User: Which surface of the bacterial copper chaperone CopZ does this antibody Fv cover?

Target: MKKILYVEGMVCNNCVSHVTEALLEIDGVAGADVVLEPKTATVTLEKEIADEVLKAAVVEAGYDVTVVQNA

Starting design: VH: QVQLKQSGAELVRPGASVKLSCKASGYNITLYDINWLKKRPGQGLEWIARISPGDGKTYYNENFKDKATLTAEKSSSNVYMQLSSLTSEDSAVYFCARTLAAGLTKGGGIFRVWGTGTTVTVSS VL: DIVMTQSQKFMSTSGGDRVSITCKTSQNVNNRVAWFQQKPGQSPKLLIYSASNRHTGVSDRFTGSGSGTEFIFTISYAQSEDLADYFCHQSYSTPFTFGAGTKLELK

Structure prediction before any mutation:
């Protein structure tokens, strides 16, 4: 199961690493593919995880999430 | 605005109890834990305990399990810490601080948001 | 409990110099170390997390490095507003523990 997060505020590779680390630390996230263009994080989920949990992790890393979509 | 607002200073007698409050605002309180920490002059901060306001689950530092009791009032977004059997060793500034809930993440324990602090003075 | 040791209780600066503070841990904590600044009468402020990541809004004059058991916090151009207490913290395991702090003072 995959979800796509649209992330505001990522401007460099350090930003990508921070978001990736934050998402991978969530229980049930098996993978996180974070890219600067088009500023998305694609997460692979092992179980049902609420969108607001994924958003909270990214916000804790210092970035905003505008949209969460099913992939 | 994310805020943790703490109750005012307390002057208390030895042997008494005191209940400190931490009011959370500006965020979904069910996604985060509230932690309590103690700061005495010349010493490092000490982590006391945390509570998940969403389900009321608590986890205590062993050194404080007989001293501190955490409760949450979800409807008012308040978290409380009661300190019992006060001695001069309990005189300190107490902070609340939030972390992403331990049940949601392996990477918790990063204190990004702090309360304003509450000074407790235990007089002899 | 994991002991966090800051061997320097005080550090002095004349302004504009580089200041480095070391934190040693009693066991491997991977990269799970944070650095905080605290000024009198204020709450701690997070500067660095995960050993080297700057928190949002923190000046690039503040850097962190290290892993395992030895961590270094550096101020590249110390300024008067940097006069404060600085301490490390581990989030590797509970109970979370903190260094006793290093006070940065003016020479």
């Amino acid at each position: 199961m995959k979800k796509i997060l649209y992330v505001e505020g990522m401007v460099c590779n350090n930003c990508v690493s921070h978001v990736t680390e934050a998402l991978l630390e969530i229980d049930g996230v098996a993978g996180a593919d974070v890219v600067l263009e088009p500023k998305t994080a694609t997460v692979t989920l092992e179980k049902e995880i609420a969108d607001e949990v994924l958003k909270a992790a990214v916000v804790e890393a210092g970035y905003d999430v505008t949209v969460v979509q099913n992939a | 605005q994310v805020q943790l607002k703490q109750s005012g200073a307390e002057l208390v007698r030895p042997g008494a109890s005191v209940k400190l409050s931490c009011k959370a605002s500006g965020y979904n309180i069910t996604l985060y834990d509230i932690n309590w920490l103690k700061k005495r002059p010349g010493q490092g901060l000490e982590w006391i305990a945390r509570i998940s306001p969403g389900d009321g689950k608590t986890y205590y530092n062993e050194n404080f399990k007989d001293k501190a009791t955490l409760t949450a009032e979800k409807s008012s977004s308040n978290v409380y810490m009661q300190l019992s059997s006060l001695t001069s060793e309990d005189s300190a500034v107490y902070f609340c601080a939030r972390t992403l809930a331990a049940g949601l993440t392996k990477g918790g324990g990063i204190f990004r948001v702090w309360g304003t602090g509450t000074t407790v003075t235990v007089s002899s | 409990d994991i002991v966090m040791t800051q061997s320097q209780k005080f550090m002095s600066t004349s302004g504009g110099d580089r200041v480095s503070i070391t934190c040693k841990t009693s066991q491997n904590v991977n990269n799970r170390v944070a650095w905080f600044q605290q000024k009198p009468g204020q709450s701690p402020k997070l500067l660095i997390y995960s050993a080297s990541n700057r928190h949002t809004g923190v000046s690039d004059r503040f850097t962190g490095s290290g892993s395992g058991t030895e961590f270094i916090f550096t101020i590249s151009y110390a300024q008067s507003e940097d006069l404060a207490d600085y301490f490390c913290h581990q989030s590797y395991s509970t109970p979370f523990t903190f260094g006793a702090g290093t006070k940065l003072e003016l020479k």

Reply: It covers an acidic face formed by two helices and their adjoining loops. CopZ's Glu21, Glu25, Asp27, Glu52 and Glu60 lie around a small nonpolar patch that includes Val53 and Ala57. Binder residues are marked VH or VL and numbered sequentially along each chain. All structures and outcomes here are computed rather than measured, and may be mistaken.

User: What happens with VH L31V + VH L104I + VL N53D?

Reply: In the template, the best design so far, VH Leu31 rests against CopZ Glu52, VH Leu104 meets Val53 and forms a backbone hydrogen bond with Asp27, and VL Asn53 hydrogen-bonds to His18. The variant ranks far worse. It has no reliable binding mode; branching near the backbone or added negative charge could be responsible.

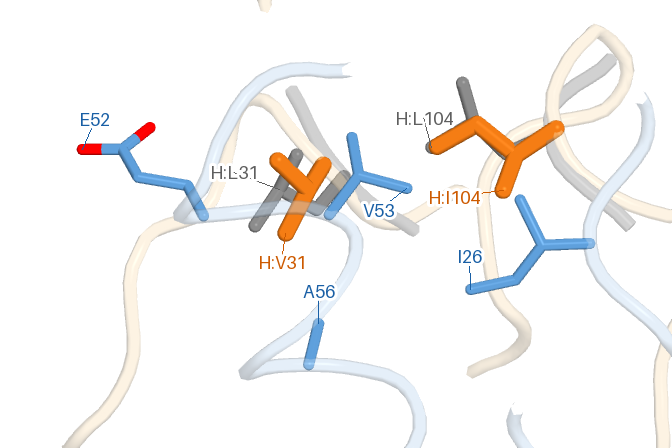
VH L104I + VH L31V near CopZ Glu52 and Val53, with old side chains gray, new ones orange and target residues blue. Each close-up shows one of several predicted models, with close polar atoms joined by dashes; only those that persist from model to model count as bonds in the text.

User: And VH G103P?

Reply: VH Gly103, in CDR-H3, only grazes CopZ Asp27. The calculation strongly disfavors proline. No dependable complex emerges, perhaps because the rigid ring forbids a loop shape that glycine allows.

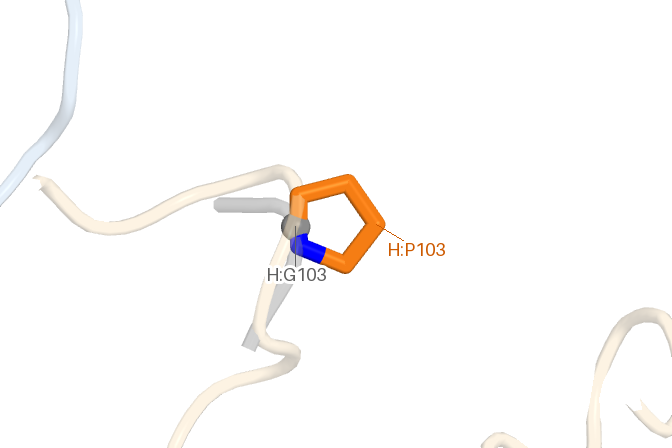
VH G103P, with no CopZ residue near enough to draw.

User: What about VH L104G + VL Y92S?

Reply: VH Leu104 contacts CopZ Val53 and Asp27, while VL Tyr92 has no consistent partner. This pair ranks far worse, with its placement uncertain. Losing leucine's nonpolar bulk is a plausible cause, though neither substitution is isolated.

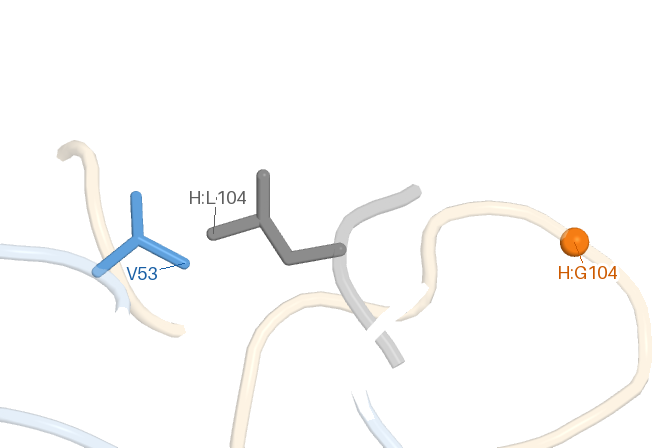
VH L104G near CopZ Val53, overlaid on the template's pose.

User: How does VH L31W + VL Y49D fare?

Reply: VH Leu31 lies against CopZ Glu52, and the framework residue VL Tyr49 brushes His18 and Ala61. The variant is disfavored. Tryptophan reaches Val53 and Ala56 as well, but the aspartate finds no lasting contact, and VH Asn28 and VH Thr105 lose their hydrogen bonds to CopZ. Those losses, or extra charge near an acidic surface, may outweigh the added packing.

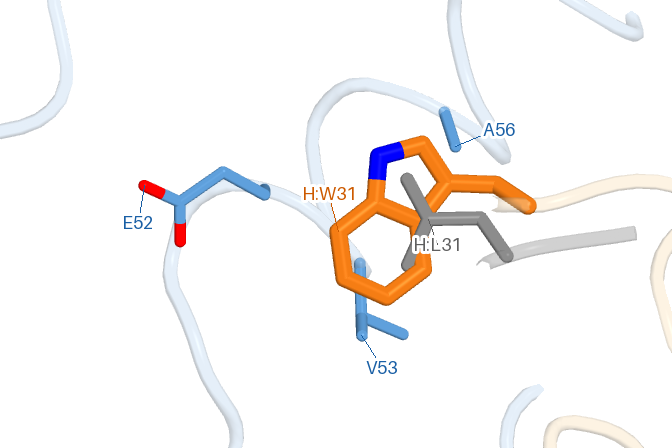
VH L31W beside CopZ Glu52, Val53 and Ala56.

User: What does VH N28Y + VH L31N do?

Reply: Both original residues meet CopZ Glu52, the asparagine by hydrogen bond and the leucine by packing. The result ranks far worse. Its contacts cannot be assigned, but changing both partners may loosen CDR-H1's predicted hold there.

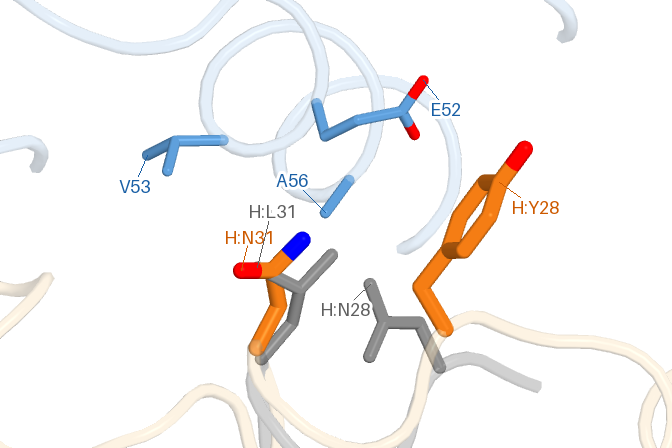
VH N28Y + VH L31N near CopZ Glu52, Val53 and Ala56.

User: And VH R112Y alone?

Reply: VH Arg112 forms a salt bridge with CopZ Glu60, lies along it and hydrogen-bonds to its backbone. Tyrosine is heavily disfavored. The Fv finds no convincing position, probably because a neutral ring cannot replace the charge pair.

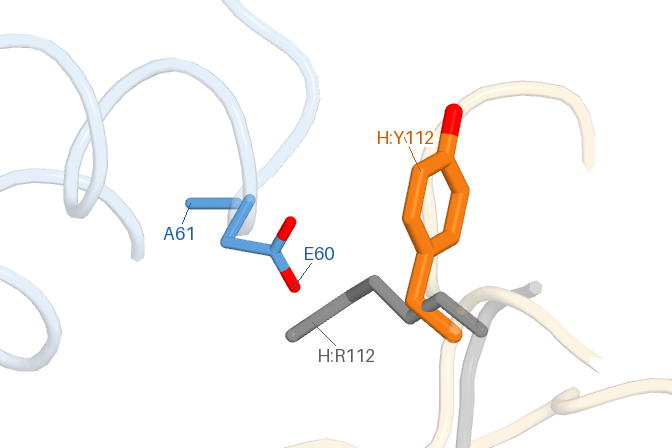
VH R112Y beside CopZ Glu60 and Ala61.

User: What about VL R32Q?

Reply: VL Arg32 makes only glancing contact with CopZ Glu25. Glutamine ranks worse. It has no stable partner, and VH Thr105 loses its hydrogen bond, although VH Lys106 gains contacts. Positive charge near Glu25 seems useful even without close packing.

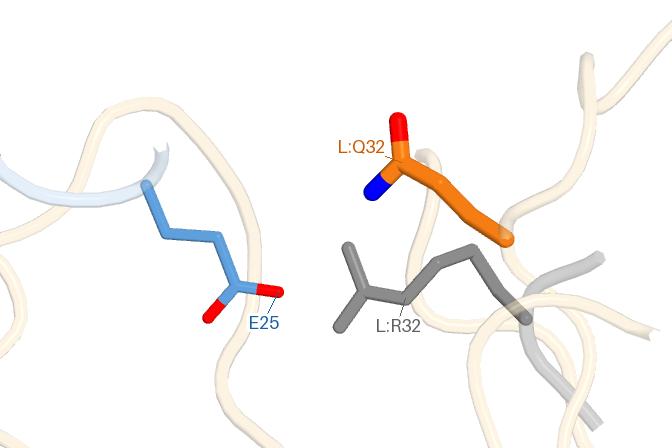
VL R32Q near CopZ Glu25.

User: How does VH Y32K + VH L100R + VH K106H compare?

Reply: VH Tyr32 hydrogen-bonds to CopZ Glu60, VH Leu100 covers Ala57 and Glu60, and VH Lys106 lies against Glu25, also bonding backbone to backbone. The variant falls far below the template and yields no trustworthy interface. Charged groups may fit poorly around nonpolar Ala57, even on an acidic target, but the three effects cannot be separated.

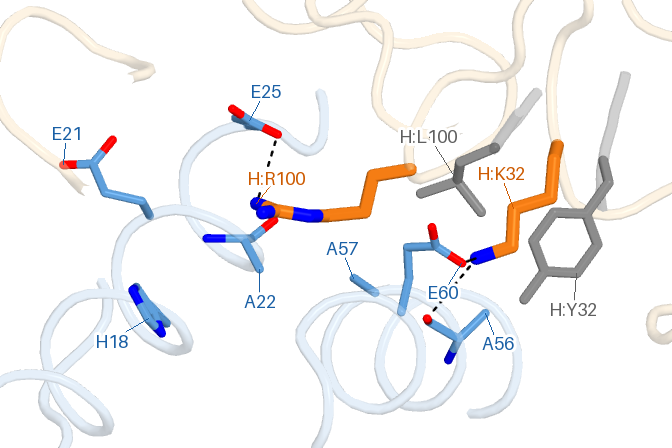
VH L100R + VH Y32K with CopZ residues including Glu25, Ala57 and Glu60.

User: And VH L100K + VH R112Y + VL Y49I?

Reply: VH Leu100 and VH Arg112 both contact CopZ Glu60, and VL Tyr49 skims His18 and Ala61. This combination ranks far worse, with no well-defined complex. VH R112Y does that alone, so little follows about the other substitutions.

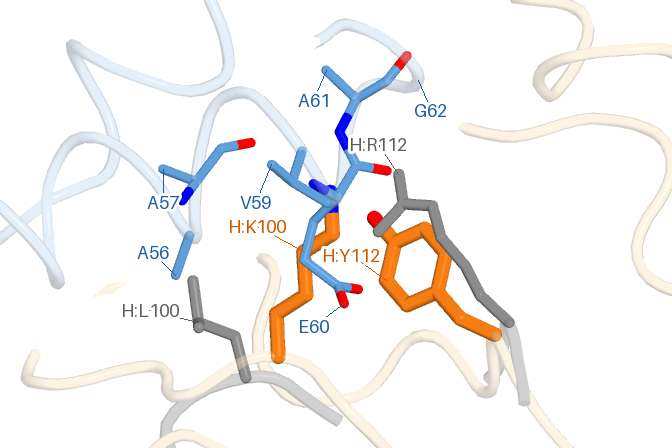
VH L100K + VH R112Y near CopZ Ala57 and Glu60, overlaid on the template's pose.

User: What comes of VH L104V + VH G107T + VL N53R?

Reply: VH Leu104 sits against CopZ Val53, VH Gly107 grazes Glu25, and VL Asn53 bonds to His18. The calculation strongly disfavors the variant and leaves its contacts unresolved. Every replacement of VH Leu104 shares this outcome, suggesting that leucine's shape matters, though each comes with other substitutions.

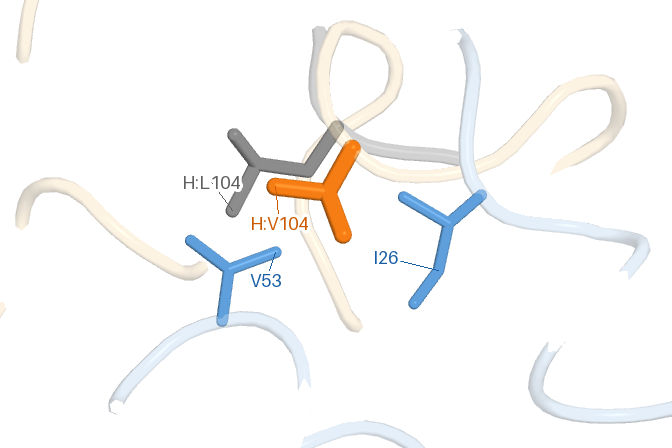
VH L104V near CopZ Ile26 and Val53.

User: And VH L100T + VH R112F + VL T56I?

Reply: VH Leu100 covers CopZ Ala57, VH Arg112 pairs with Glu60, and VL Thr56 just reaches Gly62. Again the ranking is far worse, with no reliable arrangement. As with tyrosine, losing the arginine's charge is a likely contributor.

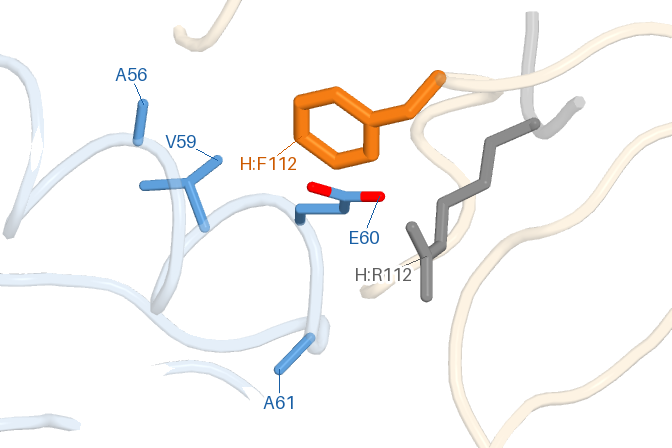
VH R112F near CopZ Val59, Glu60 and Ala61.

User: What does VH T105I do?

Reply: VH Thr105 hydrogen-bonds to the backbone of CopZ Glu25. Isoleucine is favored, and this variant becomes the template. The new side chain presses against Glu25, while VH Lys106 gains a hydrogen bond to the Leu24 backbone and contacts with Ile26 and Asp27. VH Asn28 loses its bond to Glu52. Glutamate has a nonpolar stem, and packing there may be worth more than threonine's polar contact.

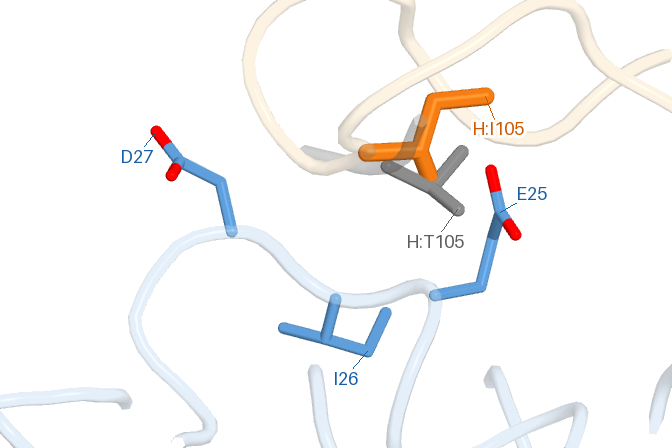
VH T105I beside CopZ Glu25, Ile26 and Asp27.

User: What about VL Y49F?

Reply: VL Tyr49 lightly contacts CopZ His18 and Ala61. Phenylalanine ranks worse than the new template, so tyrosine stays. The ring settles against Ala61 and VH Asn28 regains its bond to Glu52, so the contacts do not explain the result. Tyrosine's hydroxyl presumably contributes something.

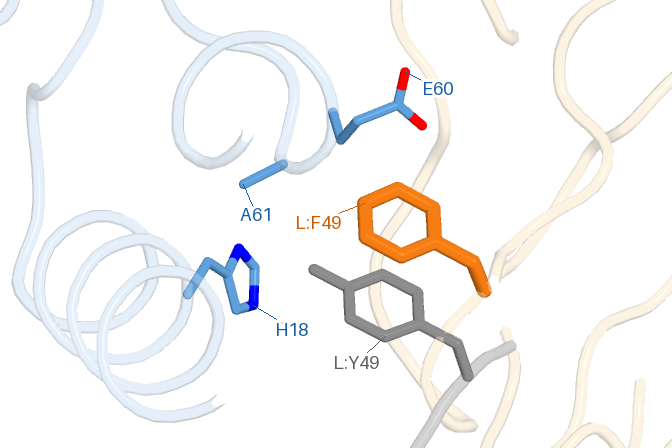
VL Y49F near CopZ His18, Glu60 and Ala61.

User: How does VH G107H + VL R32K + VL H55Y fare?

Reply: In this template, VH Gly107 grazes CopZ Glu25, VL Arg32 forms a salt bridge with it, and VL His55 has no regular partner. The variant ranks better, and all three substitutions carry forward. VH His107 lies against Glu25 and hydrogen-bonds to it through its own backbone, VL Lys32 keeps the salt bridge, and VL Tyr55 brushes Val59 through Gly62. Packing against Glu60 shifts from VH Tyr32 and VH Leu100 to VH Ile110. Fuller enclosure of Glu25 may help, but no single substitution can be credited.

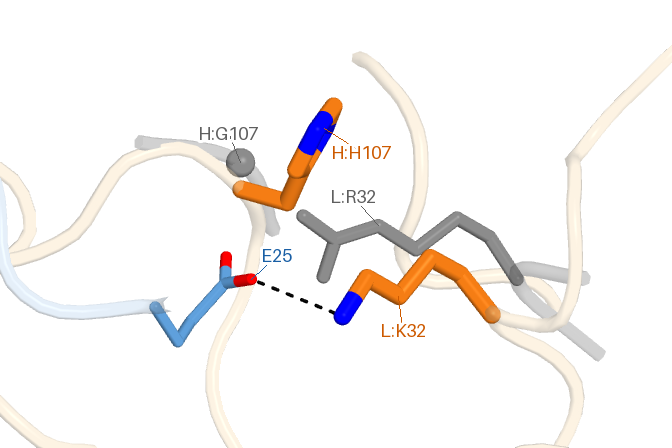
VL R32K + VH G107H around CopZ Glu25.

User: And VH L31I + VH Y32F?

Reply: VH Leu31 contacts CopZ Glu52, while VH Tyr32 now only skims Ala56 and Glu60. The calculation favors the pair, which joins the template. Isoleucine keeps the Glu52 contact, phenylalanine fits against Ala56 and Glu60, and VH Asn28 adds packing with Glu52. With tyrosine's hydrogen bond already gone, a plain ring may sit more snugly, though isoleucine could also contribute.

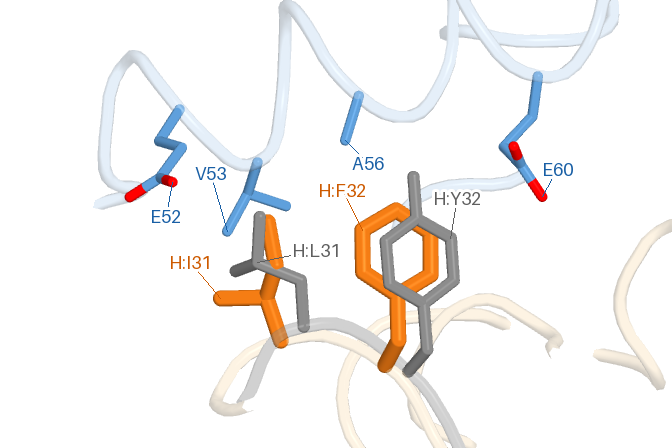
VH L31I + VH Y32F near CopZ Glu52, Ala56 and Glu60.

User: Which design ranks best overall?

Reply: The best carries VH L31I + VH Y32F + VH T105I + VH G107H + VL R32K + VL H55Y. It ranks far better than the start, and its interface is predicted with confidence.

Final design: VH: QVQLKQSGAELVRPGASVKLSCKASGYNITIFDINWLKKRPGQGLEWIARISPGDGKTYYNENFKDKATLTAEKSSSNVYMQLSSLTSEDSAVYFCARTLAAGLIKHGGIFRVWGTGTTVTVSS VL: DIVMTQSQKFMSTSGGDRVSITCKTSQNVNNKVAWFQQKPGQSPKLLIYSASNRYTGVSDRFTGSGSGTEFIFTISYAQSEDLADYFCHQSYSTPFTFGAGTKLELK

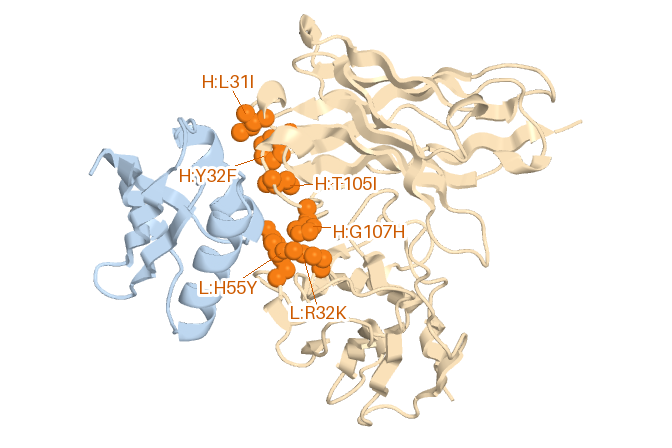
The final complex, with CopZ pale blue, the Fv pale orange and substituted side chains as orange spheres.

User: What does CopZ want from a binder?

Reply: The predictions favor precisely placed positive charges: VH Arg98 and VH Arg112 at CopZ Glu60, and lysine or arginine at VL position 32 facing Glu25. Around these they favor close packing, with VH Ile105 and VH His107 on Glu25, VH Leu100 on Ala57, VH Leu104 on Val53, and VH Ile31 and VH Phe32 along the same helix. CDR-H3 adds backbone hydrogen bonds to CopZ Glu25 and Asp27, while polar VL Asn53 bonds to His18 and Glu21, and VL Tyr49 to the Ala61 backbone.

They disfavor an aromatic ring replacing VH Arg112, proline replacing VH Gly103, neutral glutamine at VL position 32, and removal of VL Tyr49's hydroxyl. Replacing VH Leu100 or VH Leu104, or adding aspartate near this acidic face, also looks risky, although that evidence comes only from combined substitutions.